Side-chain requirements for an antibody Fv against a bacterial CoA-binding domain-containing protein

A site built largely from loops presents charged groups, nonpolar side chains and exposed backbone close together, and a binder must cover the nonpolar surface without stranding polar groups away from water. The target here, a bacterial CoA-binding domain-containing protein, poses this problem to an antibody Fv. All structures and changes in binding described below are computational predictions rather than experimental observations.

The target sequence is: MVALLDRPDTVVAVVGATDHPAKYGGIIYRDLRAKGVTVRAVNPYRDTVAGDPCWRSLADLPEPPTIVNIVVPPTRTLAVLEECSRLGLKAVWIQPGAADDAVHRYLDESDLTALVDACIMVPHLTRTPGNG

The starting Fv is: VH: EVQLVESGAEVKKPGSSVKVSCKASGGSFSRYVISWVRQAPGQGLEWMGRILPILDTTRYAQKFQGRVTITADESTSTAYMELSSLRSEDTAVYYCARGLRPRRITYLDYWGQGTTVTVSS VL: QSALTQPASVSGSLGQSVTISCTGTSSDVGDLRYVSWYQQHPGKAPNLMIYDSNRASGVSNRFSGSKSGNTASLTISGLQAEDEADYYCSSAVPFGIAVFGGGTKLTVL

Co-folded model of the target and the binder:
Amino acid sequence: MVALLDRPDTVVAVVGATDHPAKYGGIIYRDLRAKGVTVRAVNPYRDTVAGDPCWRSLADLPEPPTIVNIVVPPTRTLAVLEECSRLGLKAVWIQPGAADDAVHRYLDESDLTALVDACIMVPHLTRTPGNG
Amino acid sequence: EVQLVESGAEVKKPGSSVKVSCKASGGSFSRYVISWVRQAPGQGLEWMGRILPILDTTRYAQKFQGRVTITADESTSTAYMELSSLRSEDTAVYYCARGLRPRRITYLDYWGQGTTVTVSS
Amino acid sequence: QSALTQPASVSGSLGQSVTISCTGTSSDVGDLRYVSWYQQHPGKAPNLMIYDSNRASGVSNRFSGSKSGNTASLTISGLQAEDEADYYCSSAVPFGIAVFGGGTKLTVL
Repeated sequence: MVALLDRPDTVVAVVGATDHPAKYGGIIYRDLRAKGVTVRAVNPYRDTVAGDPCWRSLADLPEPPTIVNIVVPPTRTLAVLEECSRLGLKAVWIQPGAADDAVHRYLDESDLTALVDACIMVPHLTRTPGNG
Repeated sequence: EVQLVESGAEVKKPGSSVKVSCKASGGSFSRYVISWVRQAPGQGLEWMGRILPILDTTRYAQKFQGRVTITADESTSTAYMELSSLRSEDTAVYYCARGLRPRRITYLDYWGQGTTVTVSS
Repeated sequence: QSALTQPASVSGSLGQSVTISCTGTSSDVGDLRYVSWYQQHPGKAPNLMIYDSNRASGVSNRFSGSKSGNTASLTISGLQAEDEADYYCSSAVPFGIAVFGGGTKLTVL
């Protein structure tokens, strides 16, 4: 998963992206963008995030994401995982606090590749903005 | 009022390329999807691909993958479609069309007048 | 082989109603999403008539769209001579792909 995040062609969909400066959906979105990661904001309640387009659902994205980063309450995470399975999106990165027992049961029965309770901002990336 | 004006008709030889332009006026450009759709004589509409200019992202129909390139120039509000390795079956009218709403990939509300491309030796 | 199947032709008499169907035929389409209907008169560009259950601006209320499962329908009531045209459905496939049906020629008798 971490090696996939470090690839220059990786697209990360941040499900739960927002503009609220104290919310992790906003902090993660801006952090990944500053690191030169191609990011897409997914939030059914927003038109923009950090001045970028925001997409209503994963299926509405302009291209399939490489990694789906899930930053929503556990009650919504399960629906996102089910959508990943329907769309053939295999790699999911579930932020701390976004998983409950139902989410874990779903993952155990699925073919998804998942990181759970890990923050996508923590890994050191070998790429930098402007250097490729 | 939004208008899409396409470049003029072209006659091309097999094996060559064609680049059709689509100039948008009367509205916002960069947040709207521009799609390319062709229609061979007596045939139906065939979706070729599209671009979302603000993200510079493209998607192509599998049939055209490797032969089509769609680009946009935000400074001139113009989209381009280039089709390479032309064959006689590429003879068609080529339409550009704009999405009804920002960032929606469907619902093609405004259409260009069409560009006739004839491929003959 | 379009991923959306339409009848090749339909006909109806002036003042009557017709329905044109559009059915997904590929697993990649799944249930139809963001369905739209286009009218095309000979020598003209297509014109958006219906997007999902909504009429496009300026389109007569004689035109209506509906969907049930994997089939969308365009219904034209009170047929008039100018309704004679080709009609195309379109649906989204995820991640920025669209597909068209093969088209239906409407003849007004």

Residues are numbered sequentially along each chain, not by an antibody scheme. Each candidate is made from, and compared with, the best design so far, called the incumbent.

The first candidate carries light-chain P94L, replacing a CDR-L3 proline that rests against target A59 and L87. It is predicted to bind worse than the starting design and yields no reliable bound structure. Proline restricts the backbone, so its loss may loosen the loop.

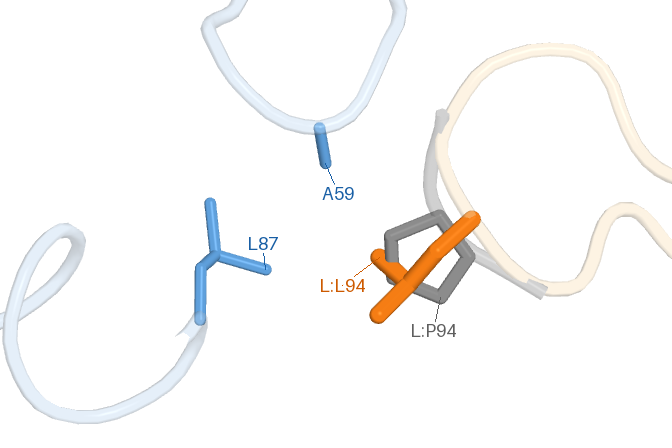
Light-chain P94L beside target A59 and L87, with the old side chain in gray, the new one in orange and target residues in blue. These views use one predicted model apiece and draw its polar contacts as dashes; the text follows the consensus of the predictions, so the two can differ.

Light-chain F95W alters the next residue, whose ring lies among target E63, P64, P65, L87 and L89 and whose backbone hydrogen-bonds to that of target A59. Predicted binding is far worse. The complex cannot be modelled with confidence, but the larger indole plausibly overfills this mostly nonpolar pocket.

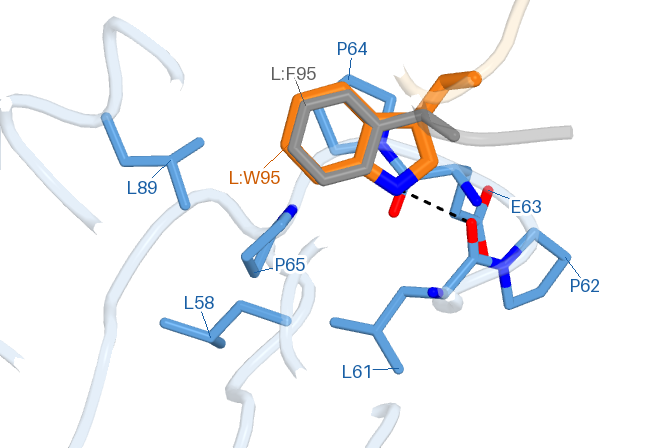
Light-chain F95W with target L58, L61 through P65, and L89.

Heavy-chain G99L and light-chain D31G/S53D together change three residues that have no steady contact with the target. This candidate is predicted to bind far worse, and its position on the target is uncertain. Removing one glycine and adding another could reshape the loops, although the contacts offer no explanation and no single substitution can be blamed.

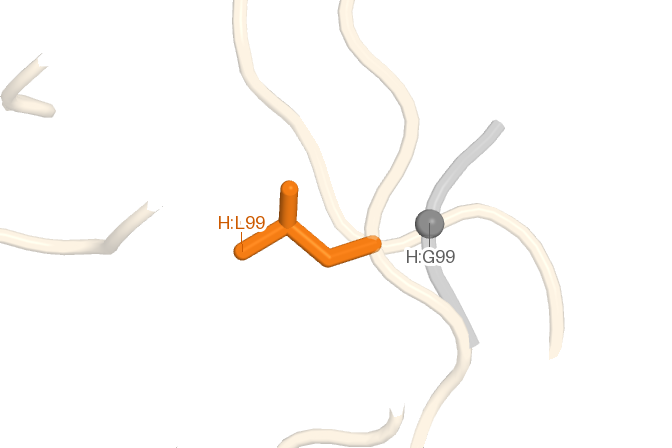
Heavy-chain G99L, overlaid on the incumbent's pose, with no target residue near enough to draw.

Light-chain F95V puts a small, branched side chain in place of the ring that meets target P64, P65, L87 and L89. The result is far worse predicted binding, without a dependable structure. Valine is nonpolar but probably too short to span the same surface.

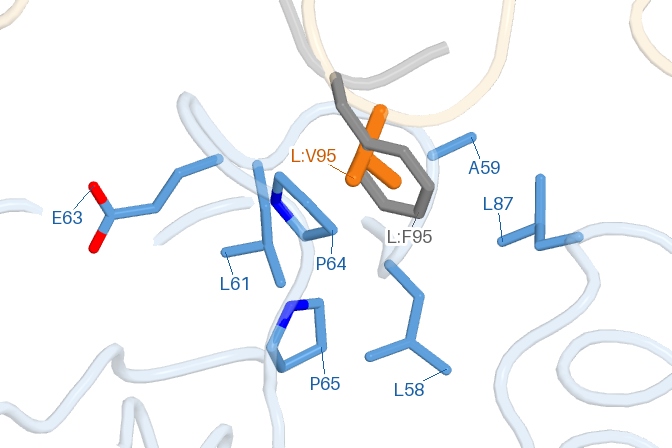
Light-chain F95V among target residues including A59, P64, P65 and L87.

In CDR-H3, heavy-chain R103F replaces an arginine that hydrogen-bonds to the backbone of target D47 and lies against target P53 and W55. The candidate is predicted to bind far better and becomes the incumbent. Of those contacts, phenylalanine keeps only P53, so they do not readily explain the gain. A neutral ring may be cheaper to remove from water than a charged group, particularly in an arginine-rich loop near target R56.

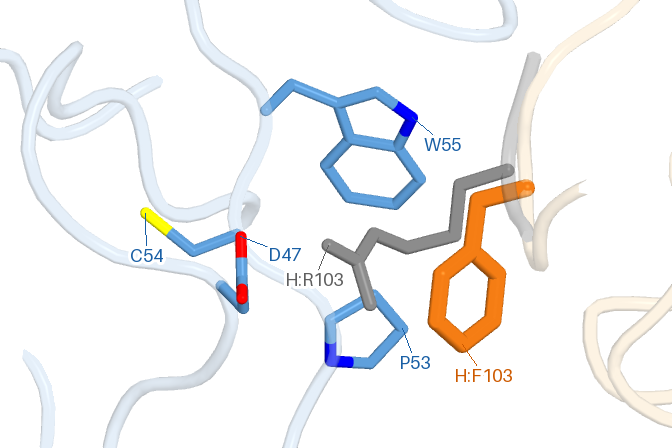
Heavy-chain R103F with target D47, P53, C54 and W55.

The next candidate combines heavy-chain I105F with light-chain V93L/G96Q. Among the old residues only the glycine engages the target steadily, through a backbone-to-backbone hydrogen bond with L61. The combination is predicted to bind better, and all three substitutions are carried forward. Light-chain Q96 hydrogen-bonds to the backbone of target D60 and lies along L61 and P62, while light-chain F95 gains packing against target A59 and L61. The other two new residues make no lasting contact. A closer fit of CDR-L3 is a reasonable inference, but the individual contributions are not separated.

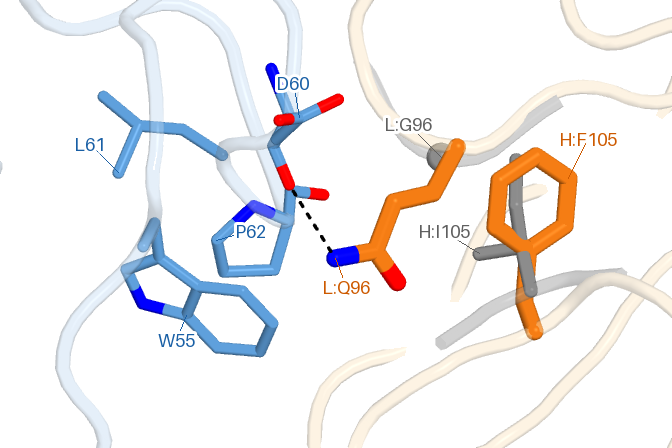
Light-chain G96Q and heavy-chain I105F with target W55, D60, L61 and P62.

Heavy-chain T57V changes a CDR-H2 threonine that only grazes target R40, P62 and E63. Predicted binding is essentially unchanged, and the incumbent stays. Valine, with a methyl in place of the hydroxyl, settles against target P62 and E63, but this packing appears to add little.

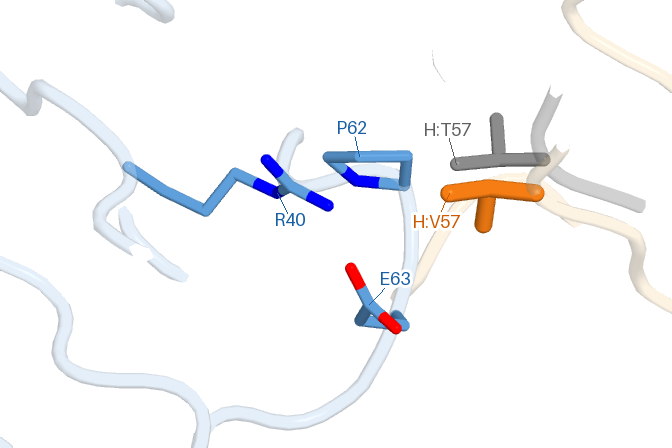
Heavy-chain T57V near target R40, P62 and E63.

Heavy-chain R50N shortens a side chain that donates a hydrogen bond to the backbone of target P62. This candidate is predicted to bind about as well as the incumbent and is not retained. Asparagine makes no steady contact, while heavy-chain T57 now rests on target P62, perhaps offsetting the lost bond.

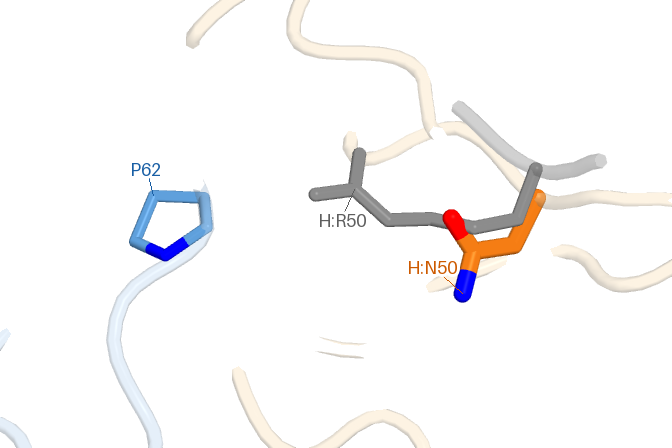
Heavy-chain R50N near target P62.

Heavy-chain R50Y is tested with light-chain D28I/R33K. Beforehand, heavy-chain R50 bonds to the target P62 backbone, light-chain D28 brushes target R86, and light-chain R33 forms a salt bridge with target D60. Binding is predicted to be far worse. The tyrosine scarcely reaches P62, and neither new light-chain residue holds a contact. Heavy-chain R59 takes over the bond to P62, and light-chain F95 loses target P65. The missing salt bridge is a plausible cause, though it is not isolated here.

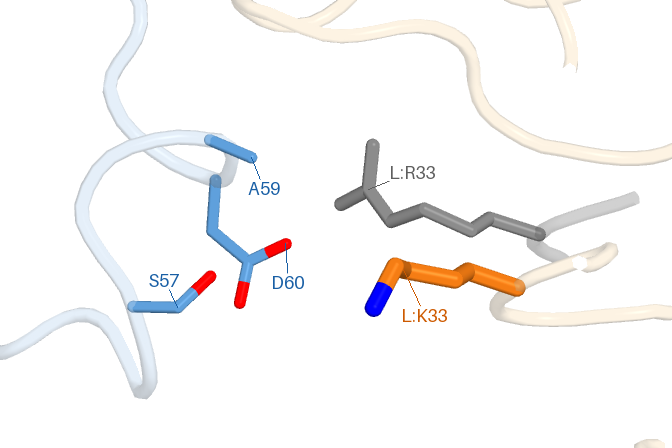
Light-chain R33K with target S57, A59 and D60.

Light-chain F95L replaces a ring that now touches target A59, L61, E63, P64, P65, L87 and L89. The leucine variant is predicted to bind far worse. No trustworthy bound arrangement emerges, but hydrophobicity alone seems insufficient without the size and flat shape of phenylalanine.

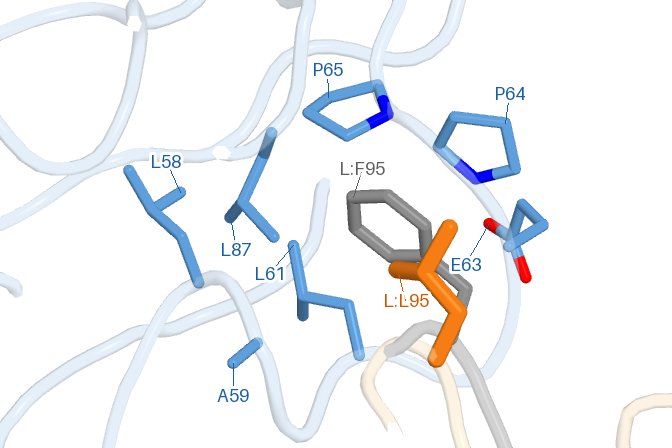
Light-chain F95L among target residues including A59, L61, P64, P65 and L87.

Light-chain F95K exchanges the same ring, with the same contacts, for a flexible cation. Far worse binding is predicted, and the pose is again unresolved. Lysine would presumably give up the ring's packing and bring a charge among leucines and prolines.

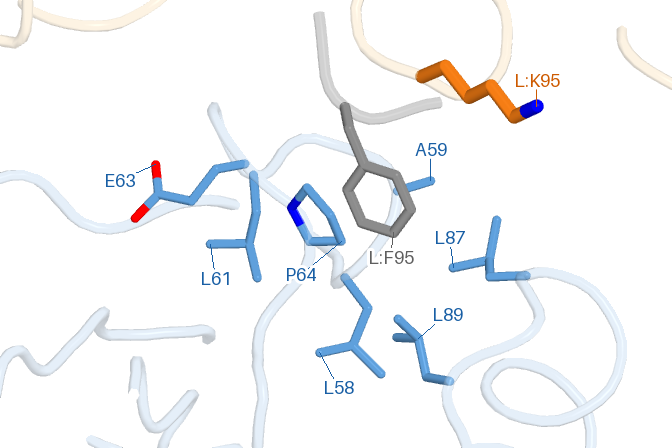
Light-chain F95K among target residues including L61, E63, P64, L87 and L89.

Heavy-chain R59M/F103Y comes with light-chain Q96N. The arginine lightly touches target P62 and P64, the phenylalanine lies on target P53, and the glutamine engages target D60, L61 and P62. This candidate is predicted to bind far worse. Methionine just reaches P62, and tyrosine keeps P53 while its backbone hydrogen-bonds to target W55. Asparagine loses the bond to D60 and only skims target A59 through P62. Its shorter reach may matter, but the other substitutions could share responsibility.

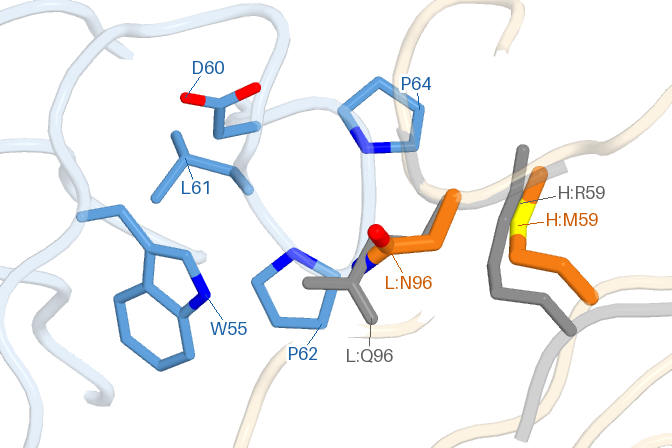
Light-chain Q96N and heavy-chain R59M with target W55, D60, L61, P62 and P64.

Heavy-chain F103R with light-chain P94L/Q96A changes residues that contact, respectively, target P53, L87, and D60 through P62. The prediction is far worse binding, with no credible structure to inspect. This agrees with the earlier single comparisons at heavy-chain 103 and light-chain 94, and alanine cannot supply glutamine's side-chain hydrogen bond, but the share of each is unknown.

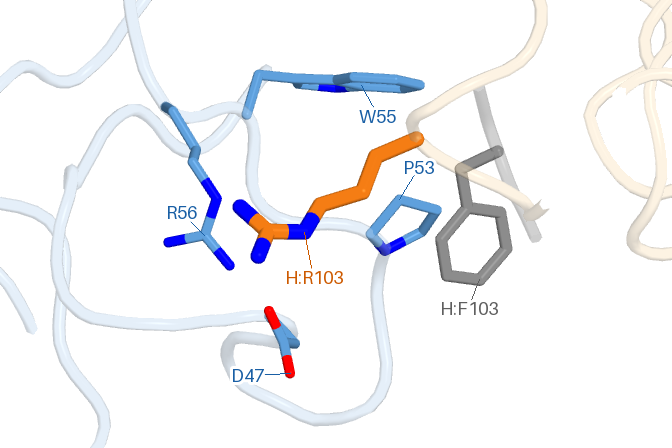
Heavy-chain F103R, overlaid on the incumbent's pose, with target D47, P53, W55 and R56.

Heavy-chain R59W replaces the arginine in marginal contact with target P62 and P64. It is predicted to bind worse. Tryptophan presses against target E63 and P64, while light-chain F95 loses its packing on target A59, suggesting that the added bulk disturbs the seating of CDR-L3.

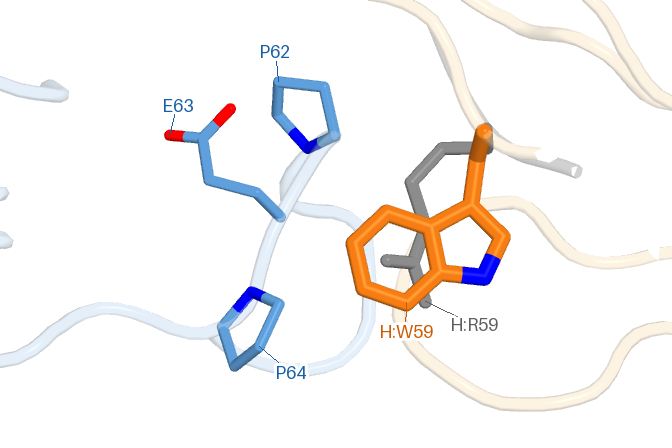
Heavy-chain R59W with target P62, E63 and P64.

Heavy-chain D109G removes a CDR-H3 carboxylate that has no persistent target contact. The candidate is predicted to bind better and becomes the incumbent. Glycine makes no steady contact either, so direct interactions do not explain the result, and an effect on loop conformation is only a possibility.

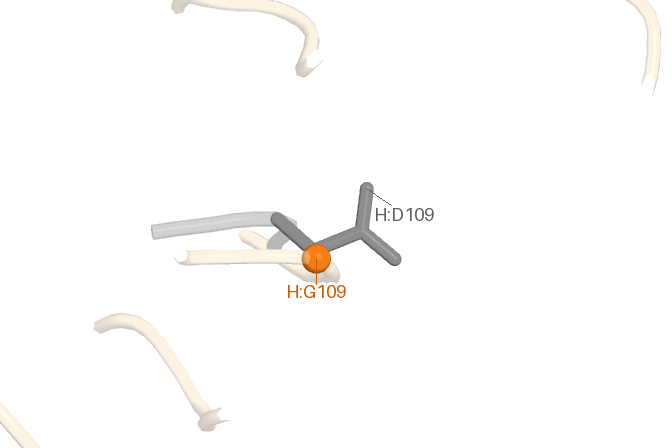
Heavy-chain D109G, with no target residue close enough to be shown.

The best design overall thus carries heavy-chain R103F/I105F/D109G and light-chain V93L/G96Q. It is predicted to bind far better than the starting Fv, and its interface is modelled with confidence.

Its sequence is: VH: EVQLVESGAEVKKPGSSVKVSCKASGGSFSRYVISWVRQAPGQGLEWMGRILPILDTTRYAQKFQGRVTITADESTSTAYMELSSLRSEDTAVYYCARGLRPFRFTYLGYWGQGTTVTVSS VL: QSALTQPASVSGSLGQSVTISCTGTSSDVGDLRYVSWYQQHPGKAPNLMIYDSNRASGVSNRFSGSKSGNTASLTISGLQAEDEADYYCSSALPFQIAVFGGGTKLTVL

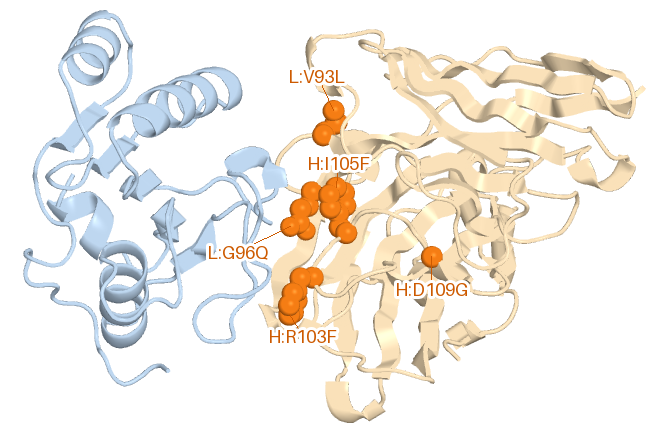
The final complex, with the target in pale blue, the binder in pale orange and side chains that differ from the start as orange spheres.

The predictions favor an interface centred on CDR-L3. Light-chain 95 calls for phenylalanine in the pocket lined by target A59, L61, P64, P65, L87 and L89, where the larger, aliphatic and charged alternatives tried all fare far worse. Proline is preferred at light-chain 94, and glutamine at light-chain 96 reaches the backbone of target D60, whose side chain pairs with light-chain R33 while light-chain Y34 adds a hydrogen bond. Support for that glutamine and arginine comes only from combined substitutions.

On the heavy-chain side, the predictions favor phenylalanine over arginine at 103, against target T48 and P53, and glycine over aspartate at 109. In the final model, heavy-chain L55 covers target P53 and W55, and heavy-chain R104 forms a salt bridge with target D47, though neither position is varied. Heavy-chain 50 and 57 tolerate asparagine and valine, respectively, without benefit. The changes to avoid are those that replace the light-chain P94 and F95 pair, weaken the polar contacts around target D60, or add a bulky ring at heavy-chain 59.